A nanobody against a tryptophan-centered site on a nucleotidyltransferase domain, one mutation at a time

The residue that catches the eye at this site is a tryptophan, sitting on a helix and offering a broad aromatic surface to whatever docks there. It belongs to the polymerase beta nucleotidyltransferase domain-containing protein from Candidatus Hydrothermota bacterium; the sequence used here may be one domain of it. The binder is a nanobody, a single antibody domain that reaches its target mainly through three loops, CDR1, CDR2 and CDR3. Every structure and every outcome below is a computed prediction, and nothing here was measured at the bench.

Target sequence: MTNDEIIKEIVERLKKVPEVKKIIVFGSRARGDYSEESDIDLLVIGDFEGKIVWRRYHLLLNLIDLHEKIDIDIFPLREDELIELVDSGSSFWKEVIHSGSVVYGT
Starting nanobody: QVQLQESGGGLVQAGGSLRLSCAASGTTSSIALSGWYRQAPGKEREFVATIFDNGYTSYADSVKGRFTISRDNAKNTVYLQMNSLKPEDTAVYYCAVIFLSDPKYVYWGQGTQVTVSS

Backbone model:
Amino acid sequence: MTNDEIIKEIVERLKKVPEVKKIIVFGSRARGDYSEESDIDLLVIGDFEGKIVWRRYHLLLNLIDLHEKIDIDIFPLREDELIELVDSGSSFWKEVIHSGSVVYGT
Amino acid sequence: QVQLQESGGGLVQAGGSLRLSCAASGTTSSIALSGWYRQAPGKEREFVATIFDNGYTSYADSVKGRFTISRDNAKNTVYLQMNSLKPEDTAVYYCAVIFLSDPKYVYWGQGTQVTVSS
Repeated sequence: MTNDEIIKEIVERLKKVPEVKKIIVFGSRARGDYSEESDIDLLVIGDFEGKIVWRRYHLLLNLIDLHEKIDIDIFPLREDELIELVDSGSSFWKEVIHSGSVVYGT
Repeated sequence: QVQLQESGGGLVQAGGSLRLSCAASGTTSSIALSGWYRQAPGKEREFVATIFDNGYTSYADSVKGRFTISRDNAKNTVYLQMNSLKPEDTAVYYCAVIFLSDPKYVYWGQGTQVTVSS
């Protein structure tokens, strides 16, 4: 599968999860300097409840067959949580917002 | 040895109800996250419902208002009550369970067939 095909498949599956509002690809897949074995890094913005670890599994269970082939790192945050991380001075999350590619939502 | 035993599937007429069960044995750990997924012939496995350790529930839009996920922590059992069944609900239903003691490992049931006739 091409990078575009894999990302499209991820979007088609995750958009069926009602909490999911926006999906941002970042890291090597967004920059274009990836191999077929590179991780897929996803910031998923949505109306999530509960601990981040369980949000991650709630989403990842939709992608298990893909995850067996390619590591998929999911960061499932509410918008207010992302804003707080950026406002606290996180250079990592500032970079994700700056260079990430929105693949679903507005 | 952790084992998941799914039950409650079968053939039902449209408008009917079924209750699926997924009973975990072989562990004393509590369930951290559990859910139901389904796969119709020629389609990808799709999300149906999830229940979190704090009781929060999430449902696919296609089943919201008709299906209810629940659990009995004392029995380490997850349920899916399916009401107002439609032919498009026809699929193999799989439960998935993550335990607090080893949250990196996902246990899947073998699947149970649900067939909704018109």

Numbering is sequential along each chain. The tryptophan is the target's Trp54, and its helical neighbors Arg55, Tyr57, His58 and Leu61 share the site with loop residues such as Val17, Glu19, Glu49 and Lys51. In the starting model, the binder's Ala32 and Leu33 (CDR1), Phe52 (CDR2), and Leu100 and Pro103 (CDR3) all pack against Trp54. Binder Ile98 covers the target's Tyr57, while binder Tyr37 and Val106 rest on Leu61. Polar contacts ring this patch: binder Glu44 and Glu46 form salt bridges with the target's Arg13 and Lys16, binder Thr50 hydrogen-bonds to His58, Asp53 to Trp54, and both Tyr56 and Ser58 to Glu19. Each variant below carries one new mutation on the reference, meaning the best design so far. A mutation stays only if it is predicted to improve on that reference.

The first variant is Leu33→Ile, in CDR1. Grafting it onto the reference is predicted to loosen the grip on the target severely, so Leu33 stays. Leucine packs on the target's Trp54 and Tyr57; with isoleucine, the model no longer settles on a trustworthy placement of the binder. The two side chains are equally greasy and equal in size, so the likely issue is shape, since isoleucine branches closer to the backbone.

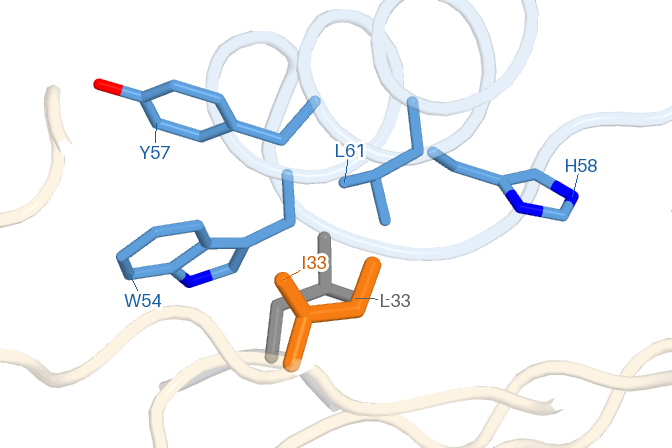
Leu33→Ile, with the old side chain in gray, the new one in orange and the target's Trp54, Tyr57, His58 and Leu61 in blue. The close-ups each come from a single predicted structure, whose polar contacts are dashed; only those that persist from model to model count as bonds in the text.

Next is Phe52→Leu, in CDR2. With the reference as the baseline, this mutation is predicted to lower affinity by a wide margin, and it is dropped. Phe52 lies across the target's Trp54, Arg55 and His58, and the leucine variant gives no reliable docked model. Leucine is still hydrophobic but has no aromatic ring, which probably costs it contact with such a flat, aromatic surface.

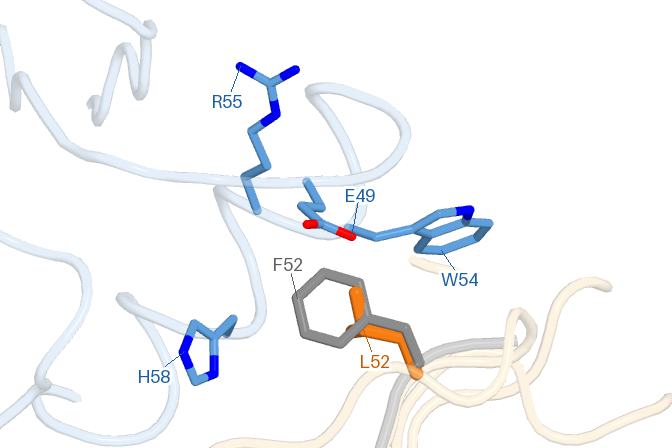
Phe52→Leu beside the target's Glu49, Trp54, Arg55 and His58.

Asn54→Phe is also in CDR2. Scoring places it about level with the reference, a predicted tie, so the reference keeps Asn54. Asparagine only grazes the target's Gly50, whereas phenylalanine packs on both Glu49 and Gly50. At the same time, the neighboring binder residue Asp53 loses its hydrogen bond to Trp54. The gain and the loss may offset each other.

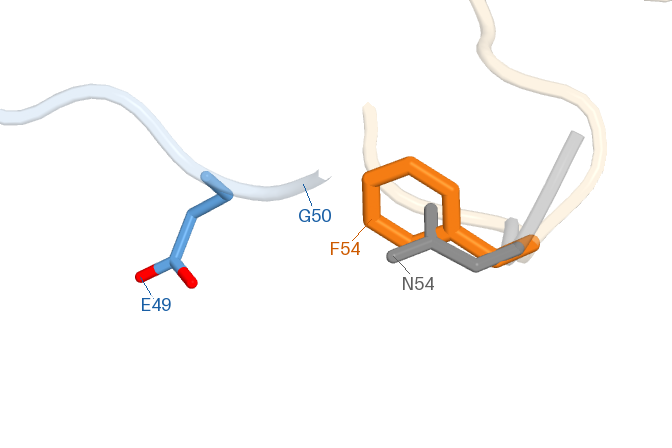
Asn54→Phe beside the target's Glu49 and Gly50.

Lys104→His is in CDR3. Incorporating it is predicted to boost affinity, and His104 joins the reference. The lysine makes only glancing contact with the target's Tyr57, while the histidine forms a hydrogen bond to it. That new bond may help, as may the loss of lysine's full positive charge; this variant alone can't separate the two.

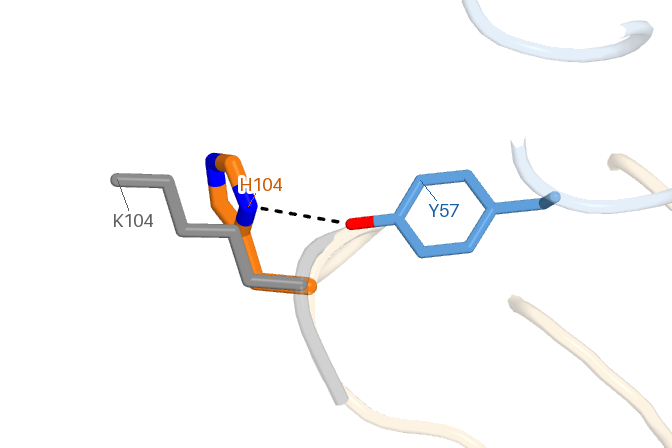
Lys104→His beside the target's Tyr57.

Ile98→Val trims a CDR3 side chain by one carbon. Grafted onto the reference, it is predicted to loosen the grip on the target, and Ile98 is kept. Both side chains pack on the target's Tyr57, so the partner doesn't change. The smaller valine probably just fills less of the space against that ring.

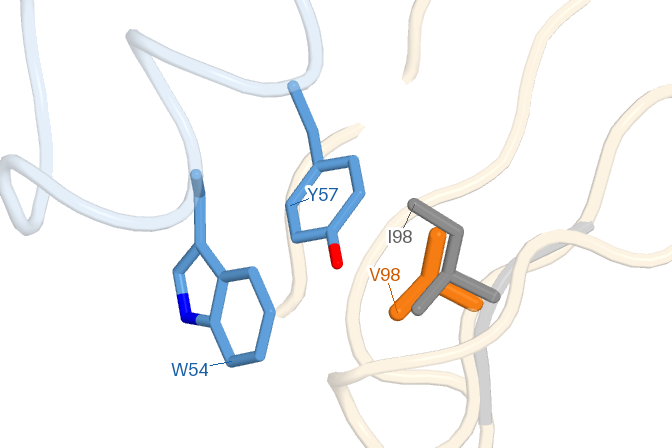
Ile98→Val beside the target's Trp54 and Tyr57.

Phe52→Tyr returns to CDR2 with a far more conservative swap than leucine. Against the reference as baseline, it is nonetheless predicted to lower affinity greatly, and Phe52 remains. The phenylalanine packs on the target's Trp54 and His58, and the tyrosine variant yields no dependable pose. Tyrosine keeps the aromatic ring and adds a hydroxyl, so a ring alone is evidently not enough in these models. The added polar group is probably poorly tolerated here.

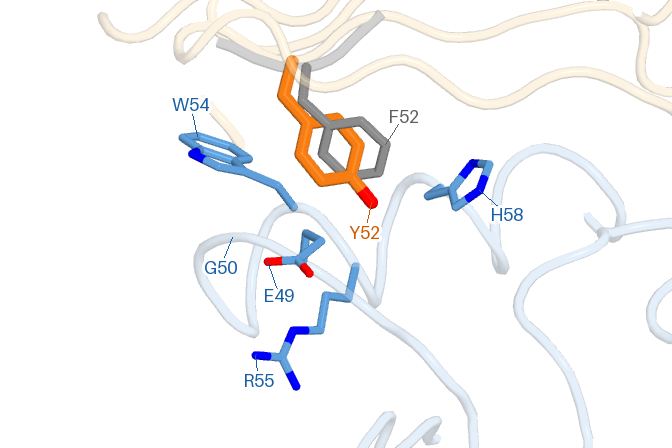
Phe52→Tyr beside the target's Glu49, Gly50, Trp54, Arg55 and His58.

Ile98→Ala cuts the same CDR3 side chain back further than valine did. Scoring places it below the reference, so the predicted loss keeps Ile98 in place. Isoleucine's packing on the target's Tyr57 disappears, and alanine merely brushes Trp54. Together with the valine result, this suggests that hydrophobic bulk matters at this position.

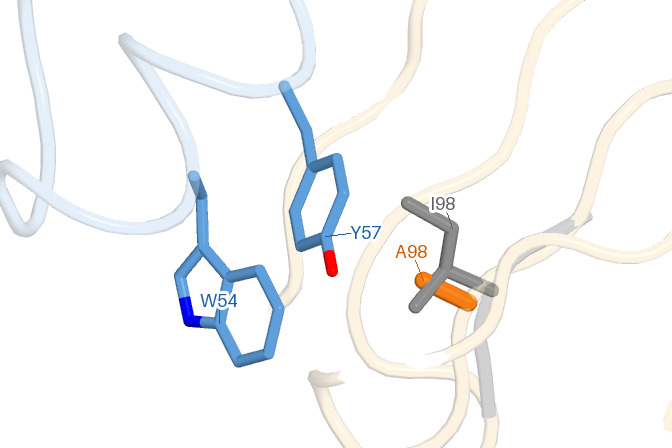
Ile98→Ala beside the target's Trp54 and Tyr57.

Ala32→Met puts a long, flexible side chain into CDR1. Incorporating it is predicted to reduce affinity drastically, and Ala32 stays. The alanine packs on the target's Trp54, but the model can't place the methionine variant with any confidence. A likely reading is that there is little room for a bigger side chain between this part of CDR1 and the tryptophan.

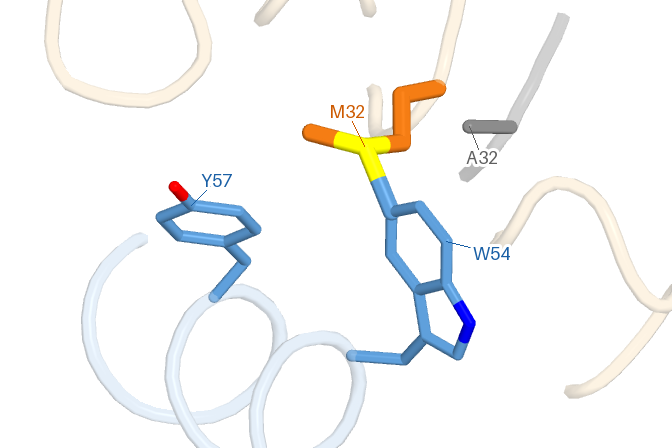
Ala32→Met beside the target's Trp54 and Tyr57.

His104→Arg tests the recently changed CDR3 position again. Grafting it onto the reference is predicted to loosen the grip on the target, so His104 is retained. The histidine's hydrogen bond to the target's Tyr57 is gone, and arginine has only marginal contact with that residue. Like the original lysine, arginine is positively charged and lacks the bond, so either feature could account for the loss.

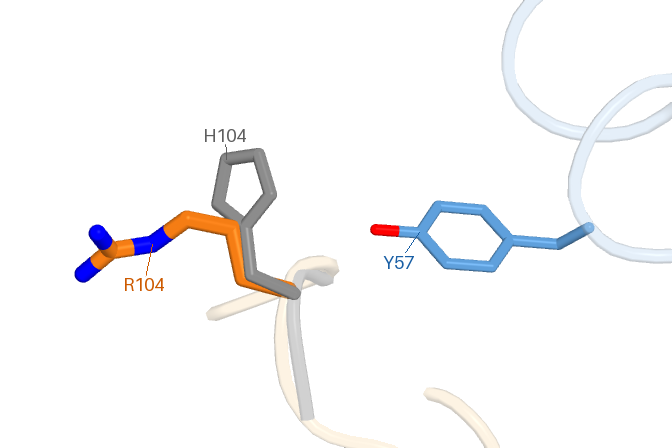
His104→Arg beside the target's Tyr57.

Val106→Met enlarges a CDR3 side chain. With the reference as baseline, it is predicted to lower affinity by a large amount, and Val106 stays. The contacts point the other way: valine packs on the target's Leu61 alone, whereas methionine reaches Tyr57, Leu60, Leu61 and Ile64. More contact doesn't translate into a better prediction here, and the contact list doesn't show why.

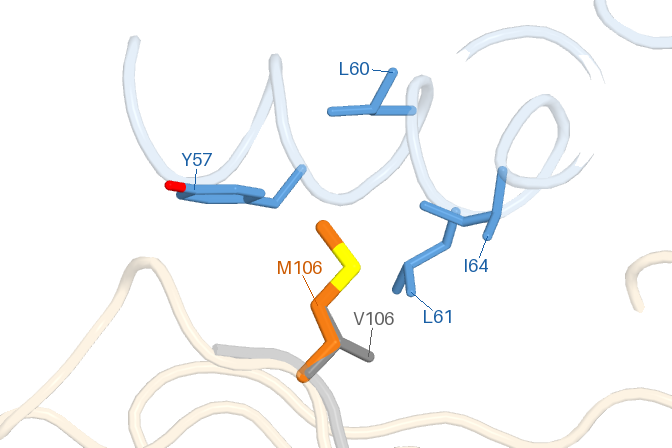
Val106→Met beside the target's Tyr57, Leu60, Leu61 and Ile64.

Ala32→Gly goes in the opposite direction from methionine. Scoring places it above the reference, a predicted improvement, and Gly32 is carried forward. Alanine's packing on the target's Trp54 shrinks to a slight touch, yet other binder residues shift their contacts: Phe52 now also packs on Arg55, and Asp53 packs on Trp54 and forms a salt bridge with Lys51. On the debit side, Glu46 loses its salt bridge with Lys16, and Phe47 its packing on Val17. Removing even a small side chain may let CDR2 settle better.

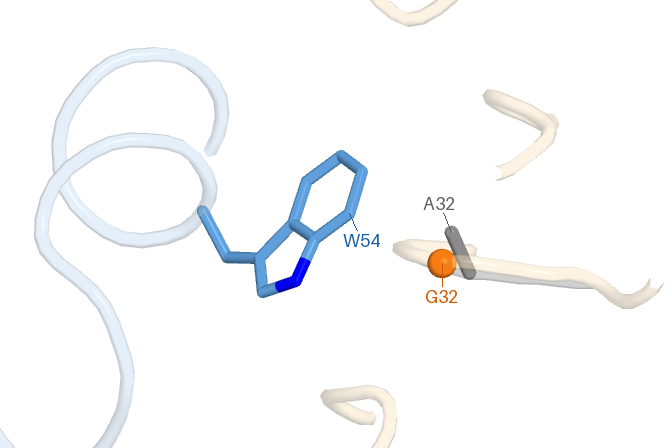
Ala32→Gly beside the target's Trp54.

Phe52→Arg swaps the CDR2 aromatic for a long, charged side chain. Incorporating it is predicted to reduce affinity severely, so Phe52 holds its place. Phenylalanine packs on the target's Trp54, Arg55 and His58, and arginine keeps only Trp54. Binder Asp53 also loses its contacts with Lys51 and Trp54, while modest new packing by Glu44, Phe47 and Ile98 doesn't make up for it. Placing a positive charge where Phe52 meets the target's Arg55 is probably unfavorable too.

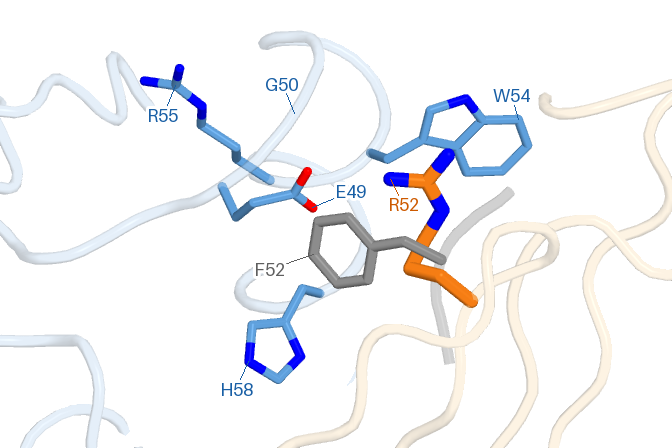
Phe52→Arg beside the target's Glu49, Gly50, Trp54, Arg55 and His58.

His104→Asp brings a negative charge to the CDR3 position. Grafting it onto the reference is predicted to improve the grip on the target, and Asp104 replaces His104. In the Gly32 background the histidine has already lost its hydrogen bond and only skims the target's Tyr57, and the aspartate does the same. The contacts therefore don't explain the gain. Across the variants at this position, though, the predictions improve as positive charge gives way to neutral and then negative.

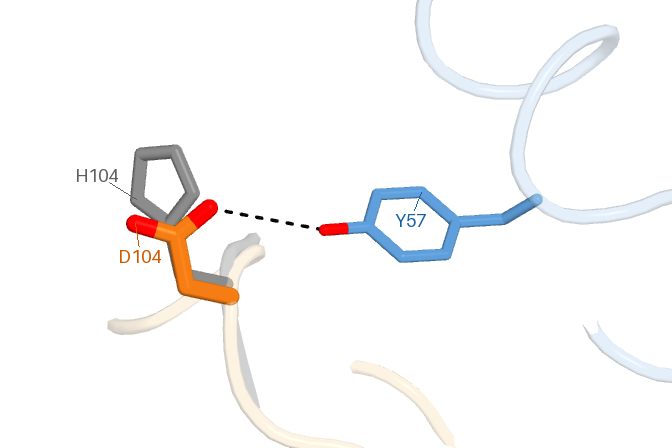
His104→Asp beside the target's Tyr57.

Ile98→Thr introduces a polar group into the CDR3 hydrophobic contact. With the reference as the baseline, it is predicted to lower affinity heavily, and Ile98 stays. Isoleucine packs on the target's Trp54 and Tyr57; threonine hardly meets Trp54. New contacts appear elsewhere, including a hydrogen bond from the backbone of Asp104 to Tyr57, but they don't rescue the variant. Threonine is close to valine in size, so its polarity is the likely extra cost.

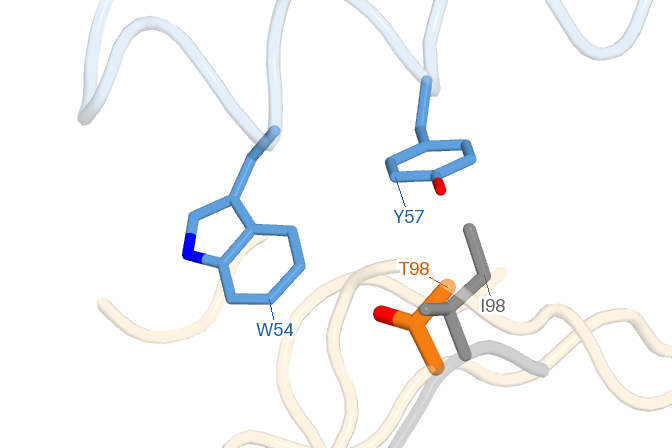
Ile98→Thr beside the target's Trp54 and Tyr57.

Pro103→Val is another CDR3 swap. Scoring places it roughly level with the reference, so the predicted tie leaves Pro103 in the design. Both residues pack on the target's Trp54, and both hydrogen-bond to Tyr57 through the backbone. With the same contacts available to either side chain, similar predicted affinity is unsurprising.

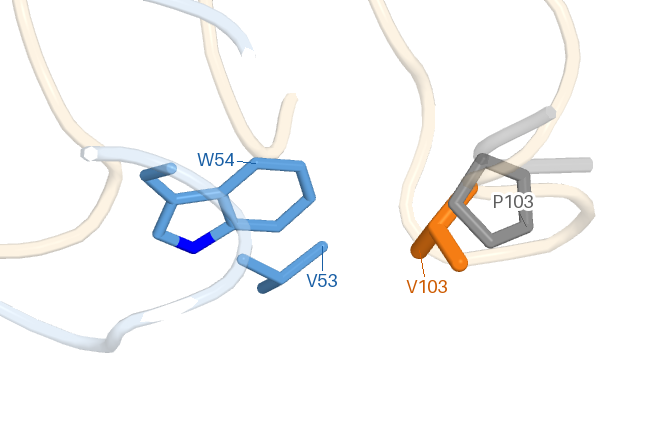
Pro103→Val beside the target's Val53 and Trp54.

Thr28→Asn lies in CDR1. Incorporating it is not predicted to alter affinity appreciably, and Thr28 is kept. Neither side chain makes a lasting contact with the target, which fits a swap between two polar residues that has little effect.

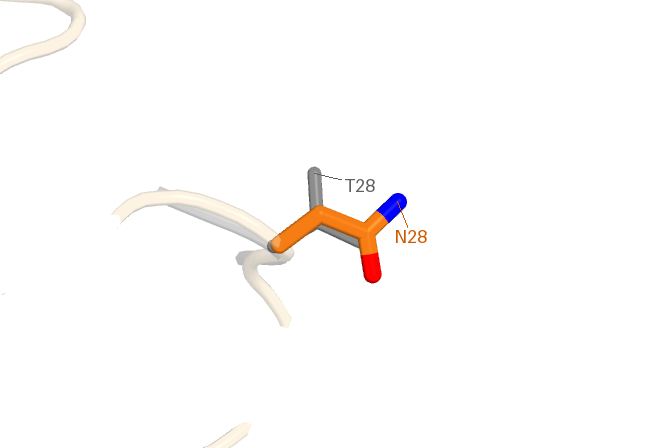
Thr28→Asn, with no target residue close enough to be drawn.

Thr50→Gly removes a CDR2 side chain altogether. Grafted onto the reference, it is predicted to loosen the grip on the target dramatically, so Thr50 stays. Threonine both packs on and hydrogen-bonds to the target's His58. Glycine has no side chain to do either, and the model finds no convincing arrangement for the variant.

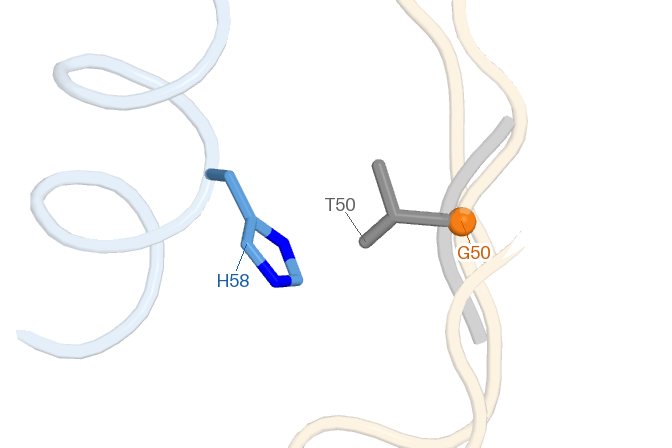
Thr50→Gly, laid onto the earlier design's pose, beside the target's His58.

Ser58→Asp places a negative charge at the edge of CDR2. Against the reference as baseline, it is predicted to lower affinity markedly, far below the current level, and Ser58 is retained. Serine hydrogen-bonds to the target's Glu19 and His58, whereas the aspartate variant has no pose worth trusting. Repulsion between aspartate and the like-charged Glu19 is a probable cause.

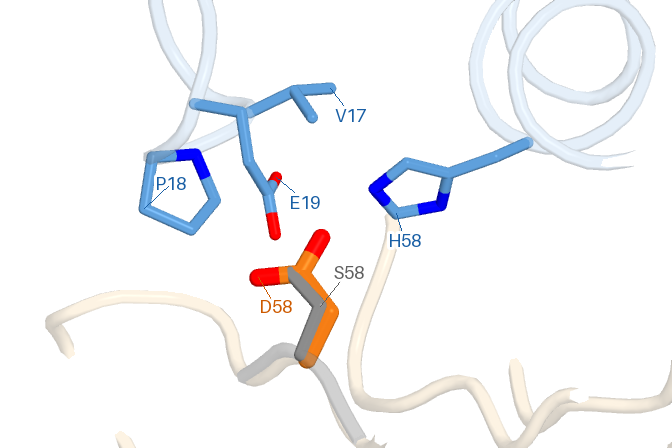
Ser58→Asp, laid onto the earlier design's pose, beside the target's Val17, Pro18, Glu19 and His58.

That completes the series. The best design overall is the starting nanobody with Ala32→Gly/Lys104→Asp, the aspartate having arrived by way of histidine. It is predicted to bind far better than the start, with a confidently modelled interface.

Final nanobody: QVQLQESGGGLVQAGGSLRLSCAASGTTSSIGLSGWYRQAPGKEREFVATIFDNGYTSYADSVKGRFTISRDNAKNTVYLQMNSLKPEDTAVYYCAVIFLSDPDYVYWGQGTQVTVSS

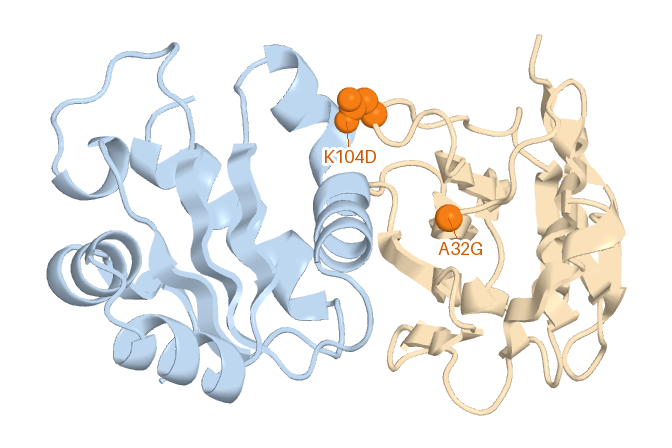
The whole final complex, with the target in pale blue, the binder in pale orange and the side chains that differ from the start as orange spheres.

What this target wants, going by the predictions, is a snug hydrophobic core over Trp54 and Tyr57 with well-matched polar contacts around it. At position 52 they favor phenylalanine: leucine, tyrosine and arginine all fare much worse, so neither grease alone nor a ring alone suffices. Position 98 wants isoleucine's full hydrophobic bulk; trimming it costs affinity, and polar threonine costs more. Leucine is favored at 33, even over isoleucine. Position 32, facing Trp54, wants next to nothing, with glycine ahead of alanine and methionine far behind. Val106, over Leu61, is better left alone, since a larger side chain gains contacts but loses predicted affinity.

Around that core, the predictions favor keeping Thr50 for His58 and an uncharged hydrogen-bonding side chain such as Ser58 next to Glu19, where a negative charge should be avoided. Position 104, near Tyr57, does best with aspartate and poorly with lysine or arginine, though the contacts leave the reason open. Positions 28, 54 and 103 tolerate the single swaps tried there, which makes them reasonable places to adjust other properties. Binder residues Tyr37, Glu44, Phe47, Asp53, Tyr56 and Leu100 also touch the target in the final model, but none was mutated, so their individual importance remains untested. The broader lesson is that counting contacts isn't enough: methionine at 106 adds them and fares badly, while glycine at 32 gives some up and fares better.